The part of the target that this binder covers is mostly strand: a run rich in valine and lysine, a second strand containing two glycines, and a nearby loop that carries histidines. It offers greasy side chains, positive charge and exposed backbone side by side. The target is a cupin domain-containing protein from Bacillaceae, and cupins are a large family built around a β-barrel. The binder is a minibinder of 86 residues. Both the structures and the outcomes described here were computed, not measured.

Target sequence: MEIKNISDFTNDNKVLKKVVYRTDYSTTVLVKLAPGGEVAEHNHPKHDIFVQVVGGEVKFVVNGEEHELSKDHLLRLEGHEKVSLQNNTEADATVYIILSKQ

Starting binder sequence: GEKKKLFIIETADGKEIQATTAEEAKKAAKELGPEAKELAEEAIELASESAQTTTGETPDEVVEVETTKNGKTTTVTVKVYYLPNN

Backbone model:
Amino acid sequence: MEIKNISDFTNDNKVLKKVVYRTDYSTTVLVKLAPGGEVAEHNHPKHDIFVQVVGGEVKFVVNGEEHELSKDHLLRLEGHEKVSLQNNTEADATVYIILSKQ
Amino acid sequence: GEKKKLFIIETADGKEIQATTAEEAKKAAKELGPEAKELAEEAIELASESAQTTTGETPDEVVEVETTKNGKTTTVTVKVYYLPNN
């Protein structure tokens, strides 16, 4: 059993990606975006992707379609779907991502 | 390969490597020692998915991978800079 607190992770850069947990079948990643921070378009073949916006507001572009998501929004992506993230606000944003192997 | 990127890979024990492609960075990561190698390869893979946000004196992206195994914590940091075109 491993317990961690998101508030213990700090970000001093435009983008921080922190791997929180690693198992044989999953990797979880905390993404912190300062104002103006971006994550380029990418996908995760052979994974199911589960996302929670923990705080702030993040523009997700999925297969070319824009979705503005904020605290408590949940998103599920199939591994072939392309996604980018952008924090267009003046506040920090935090996203928790679970990469589950299919 | 990707071009026009600088990867700087650092371990908590002070080792550092530099590479200009993710493939070269992964090959060089084998020199960081056995405890850091797997973490570095994962961090490099995550960094290869990053957006270019700005150019300048700070890294465009930082990827940190940390694991705790039997009470021992290993940490690897990858900093990515996008290099300007000539």

The starting design had no reliable modelled placement on the target, so its own contacts cannot be described. It served as the first reference, and each mutant below was compared with the best design up to that point.

## Mutant 1: E49Q/D60Y

With E49Q/D60Y, predicted binding improved by a large margin, and both swaps were carried forward. Residue 49 sat on the binder's helix 2 and residue 60 on its strand 3. In the new model, Q49 hydrogen-bonded to the target's K17, paired backbone to backbone with A40 and rested against H42. Y60 paired through its backbone with K14 and V15, covered both residues, and reached the backbone of the target's E38 with its side chain. One plausible reason for the gain is that D60 would have placed a negative charge close to E38, which is also negative. The two swaps came together, so neither can be credited alone.

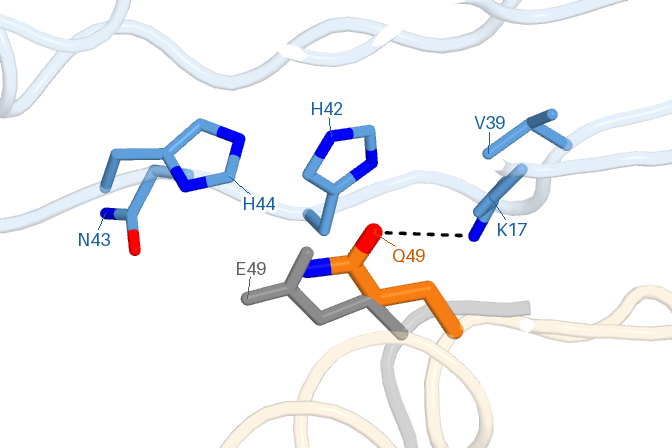
Close-up of E49Q, with the old side chain in gray, the new one in orange and the target's residues, including K17 and H42, in blue. The close-ups each come from a single predicted structure, whose polar contacts are dashed; the discussion ignores those that don't recur across predictions.

## Mutant 2: E61K/E66A

The reference was predicted to remain much the better binder when set against E61K/E66A, so neither swap was kept. Both positions lay on strand 3. In the reference, the binder's E61 sat against V15 and K17 and formed a salt bridge with K17, while E66 only grazed K18 and R22. The mutant had no trustworthy placement, so its new contacts are unknown. Lysine at 61 would probably have faced K17 with a like charge, though the share owed to E66A cannot be separated.

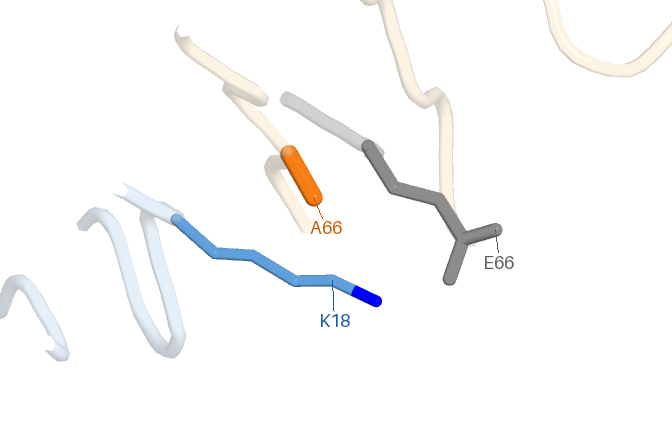
Close-up of E66A beside the target's K18.

## Mutant 3: E64W

Once E64W was introduced, the predicted interaction between binder and target persisted almost unaltered, and the reference stayed as it was. In the middle of strand 3, E64 had touched L16, formed a salt bridge with K18 and paired through its backbone with K17 and V19. W64 kept the backbone pairing and lay against K18, but lost the salt bridge and the contact with L16. The preserved pairing, together with the broad ring's contact with K18, may have made up for the lost charge.

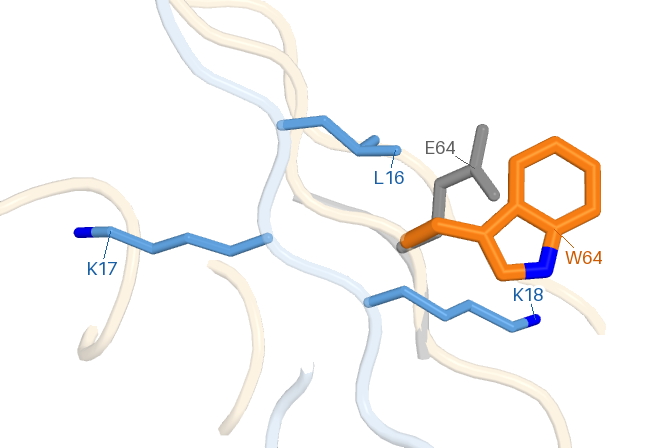
Close-up of E64W with the target's L16, K17 and K18.

## Mutant 4: E61M

E61M left the binder a stronger one by prediction, a plain gain, and M61 joined the reference. This strand 3 residue gave up its salt bridge with K17 but still lay against V15 and K17. Methionine is uncharged and greasy, which probably suited V15 and the carbon chain of K17 better than a carboxylate did. Elsewhere on the binder, L39 gained contact with R22 and P59 with N13.

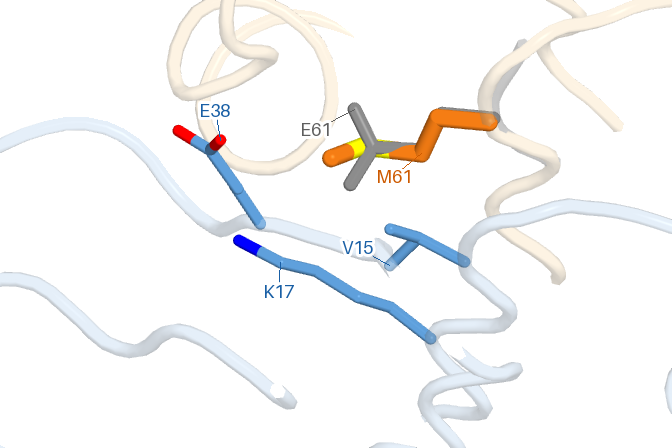
Close-up of E61M with the target's V15, K17 and E38.

## Mutant 5: Q49Y/V63L

Q49Y/V63L was predicted to be a heavy loss for binding, and the reference was retained. On helix 2, Y49 kept the backbone pairing with A40 and the contact with H42, but the hydrogen bond to K17 disappeared. On strand 3, L63 still lay against K17, as V63 had. Other contacts went too: the binder's E38 lost its salt bridge with R22, E42 came away from R22, and P59 from N13. The bulkier tyrosine may have disturbed the helix's position, but the paired swaps leave that unproven.

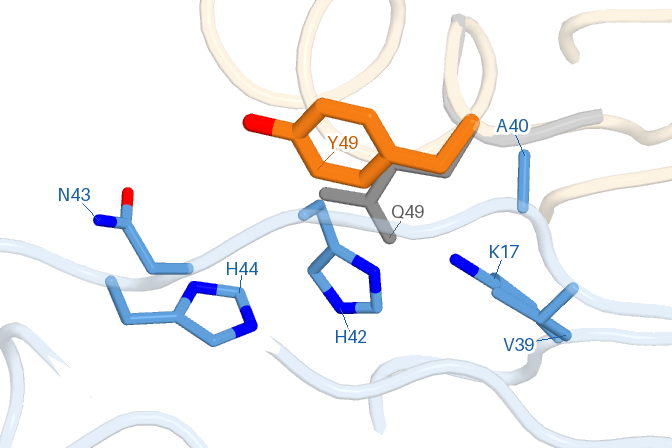
Close-up of Q49Y with target residues including K17, A40 and H42.

## Mutant 6: L39M/E64P

The L39M/E64P mutant was expected to show far weaker binding than the reference, and neither swap was adopted. L39, on helix 2, had rested against R22. E64, on strand 3, had its backbone pairing with K17 and V19 and its salt bridge with K18. No dependable placement came out for the mutant. Proline fits poorly in a paired strand, so E64P is the likelier culprit, given that tryptophan at 64 had kept the pairing. L39M was not tested separately here.

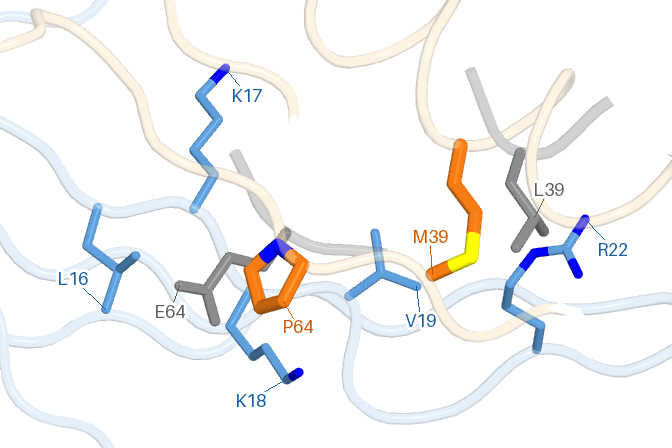
L39M and E64P, with the variant laid onto the earlier design's pose, near the target's K17, K18, V19 and R22.

## Mutant 7: E42R/S50G

With E42R/S50G, predicted binding weakened plainly, and the reference did not change. E42, on helix 2, had lain against R22, formed a salt bridge with it and hydrogen-bonded to T27. R42 kept only slight contact with T27 and L99. The loop residue at 50 grazed A40 both before and after, and L39 lost its contact with R22. A positive side chain next to R22 would be expected to repel it, which makes E42R the more likely cause.

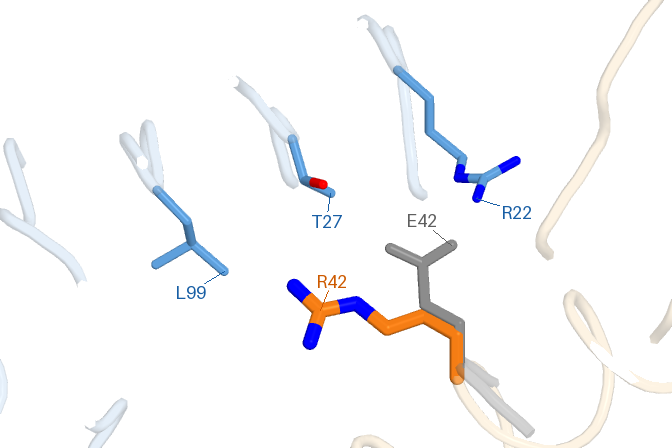
Close-up of E42R with the target's R22, T27 and L99.

## Mutant 8: A51W

The reference was predicted to outperform A51W by a clear margin, so alanine stayed. A51 sat in the loop after helix 2, against the target's E38. W51 kept that contact and added A40, while P59 lost its contact with N13. More contact did not bring a better prediction, and the contacts do not show why. The indole may simply have been too large for this spot.

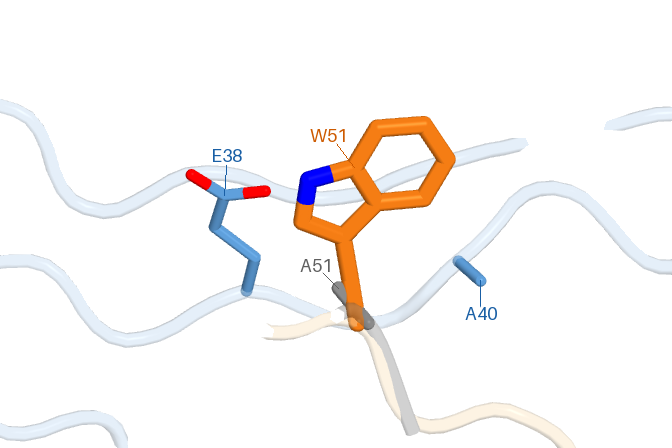
Close-up of A51W with the target's E38 and A40.

## Mutant 9: Y60L/V63D

Once Y60L/V63D was introduced, the predicted interaction weakened severely, and both swaps were dropped. Both residues were on strand 3. Y60 had held K14, V15 and the backbone of the target's E38, while V63 had lain against K17. The mutant had no reliable placement, so the contacts cannot tell which swap did the harm. Replacing a greasy valine with a charged aspartate is one possible reason.

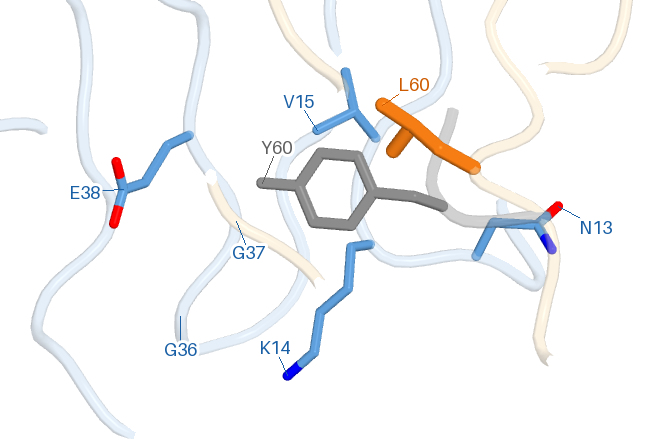
Y60L, with the variant laid onto the earlier design's pose, near target residues including K14, V15 and E38.

## Mutant 10: Q49N/V63Y

Q49N/V63Y left the binder a much weaker one by prediction, and the reference carried on. Q49 had supplied the hydrogen bond to K17, the backbone pairing with A40 and the contact with H42, with V63 also lying against K17. None of this could be traced in the mutant, which lacked a confident model. Asparagine has the same amide as glutamine on a shorter side chain, so it may have fallen short of K17. V63Y could equally have contributed.

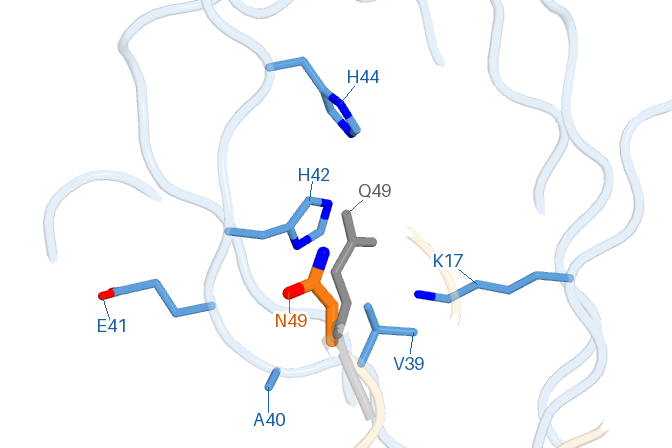
Close-up of Q49N with target residues including K17, A40 and H42.

## Mutant 11: Q49P/M61W

Q49P/M61W was, by prediction, a large loss for binding, and neither swap was taken up. The first replaced the same helix 2 glutamine, and the second replaced the strand 3 methionine that had rested against V15 and K17. Again the mutant had no trustworthy placement. Proline is a poor fit within a helix and has no side-chain amide to reach K17, so Q49P may well have been damaging. The effect of W61 remains unknown.

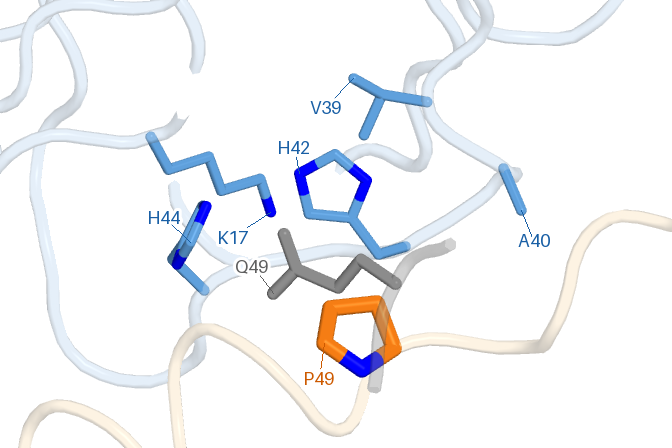
Close-up of Q49P with target residues including K17, A40 and H42.

## Mutant 12: T58K

The T58K mutant was expected to bind about as well as the reference, which was kept. T58, in the loop before strand 3, had only brushed N13. K58 formed a hydrogen bond to the backbone of D12. That extra bond made no clear difference to the prediction, perhaps because it lay at the margin of the interface.

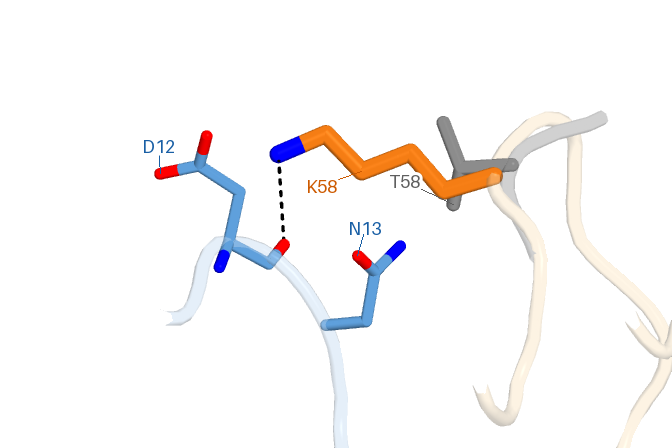
Close-up of T58K with the target's D12 and N13.

## Mutant 13: G33D/Y60R

With G33D/Y60R, predicted binding held roughly steady, and the reference was left alone. Residue 33, in a loop, had no lasting target contact in either form. R60 kept its backbone pairing with V15 but lost the pairing with K14, the cover over both residues and the bond to the backbone of the target's E38. P59 also lost its backbone hydrogen bond to N13. The contacts do not explain why so much could go at so little cost, but they suggest that tyrosine's own contacts were not essential.

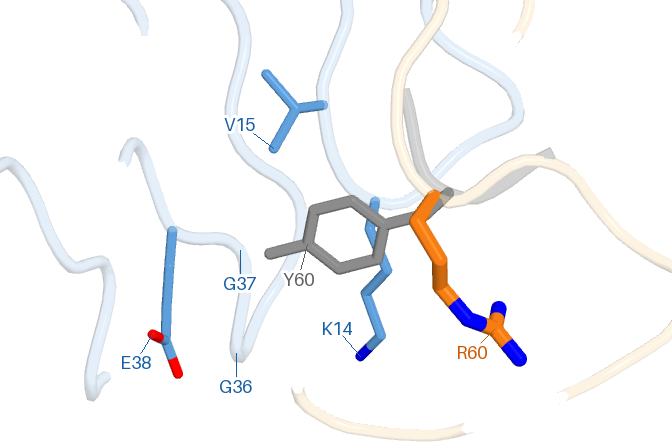
Close-up of Y60R with target residues including K14, V15 and E38.

## Mutant 14: L39Y/L46F

The reference was predicted to be plainly the better binder when compared with L39Y/L46F, and it stayed in place. Both residues were on helix 2. Y39 still lay against R22. F46 kept its backbone hydrogen bond to K17 and gained contact with K17, V19, V29 and L99. Meanwhile A51 lost touch with the target's E38, and P59 with N13. The larger rings may have shifted the neighboring loop, but the two swaps cannot be told apart.

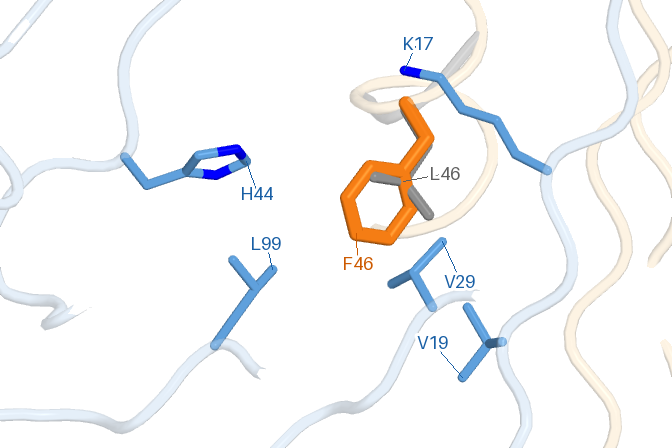
Close-up of L46F with target residues including K17, V19, V29 and L99.

## Mutant 15: E42L/T53A

Once E42L/T53A was introduced, the predicted interaction strengthened plainly, and both swaps entered the reference. On helix 2, L42 gave up the salt bridge with R22 and the hydrogen bond to T27, but lay against V19 as well as R22. T53, in a loop, had no steady target contact before or after its swap. Leucine's greasy side chain probably suited V19, although T53A was never tested alone. The gain came despite lost contacts from L39 to R22 and from P59 to N13.

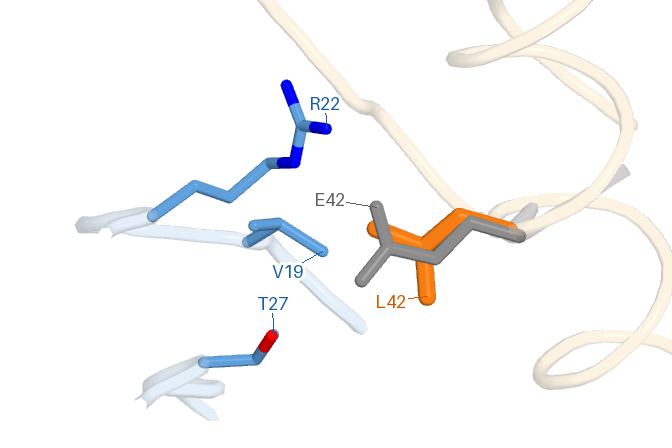
Close-up of E42L with the target's V19, R22 and T27.

## Mutant 16: L39M/S50A

L39M/S50A left the binder about equally good by prediction, so the reference stood. L39 on helix 2 now only skimmed R22, and M39 did the same. The loop residue at 50 remained at the fringe of A40 in both forms. T67 gained a hydrogen bond to R22, with no clear benefit. Both swaps were between small or similarly greasy side chains at lightly used positions, which probably explains the small effect.

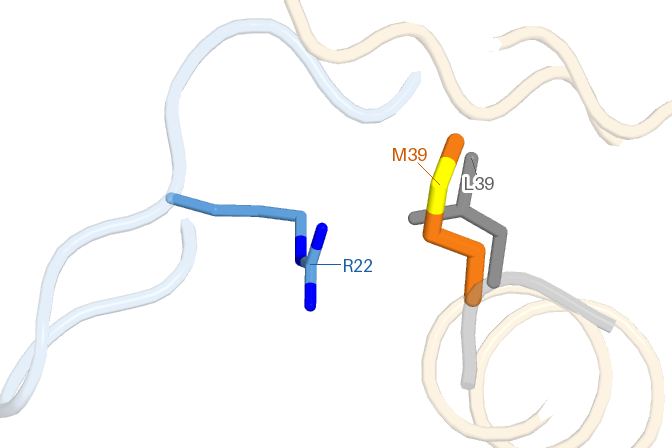
Close-up of L39M beside the target's R22.

## The best design

The best design was the reference left by E42L/T53A. It carried E42L, E49Q, T53A, D60Y and E61M, and was predicted to bind far better than the starting design.

Final binder sequence: GEKKKLFIIETADGKEIQATTAEEAKKAAKELGPEAKELAELAIELASQSAQATTGETPYMVVEVETTKNGKTTTVTVKVYYLPNN

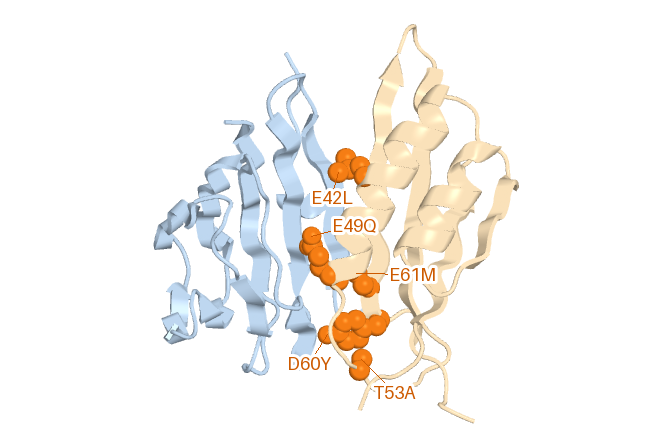
The whole final complex, with the target in pale blue, the binder in pale orange and the side chains that differ from the start shown as orange spheres.

## What this target wants from a binder

The predictions favor a strand laid along the target's N13 to V19, with a helix beside it. Strand 3 carries much of the interface through backbone pairing, so its residues should be ones that sit well in a strand. Position 64 tolerated tryptophan, while proline there came with a heavy loss.

Position 61 favors a greasy, uncharged side chain: methionine beat glutamate, and lysine looks risky beside K17. Position 42 favors leucine against V19 and R22, and arginine is best avoided. Valine at 63 is the safe choice, since every replacement came with a large loss, though always alongside another swap. The same holds for glutamine at 49, the only residue there seen to hydrogen-bond to K17.

Position 60 is more forgiving, with tyrosine and arginine predicted about equal. Position 51 favors a small residue. Positions 39, 50 and 58 offered little to gain. Above all, added bulk or an extra contact at the edge did not reliably improve the prediction.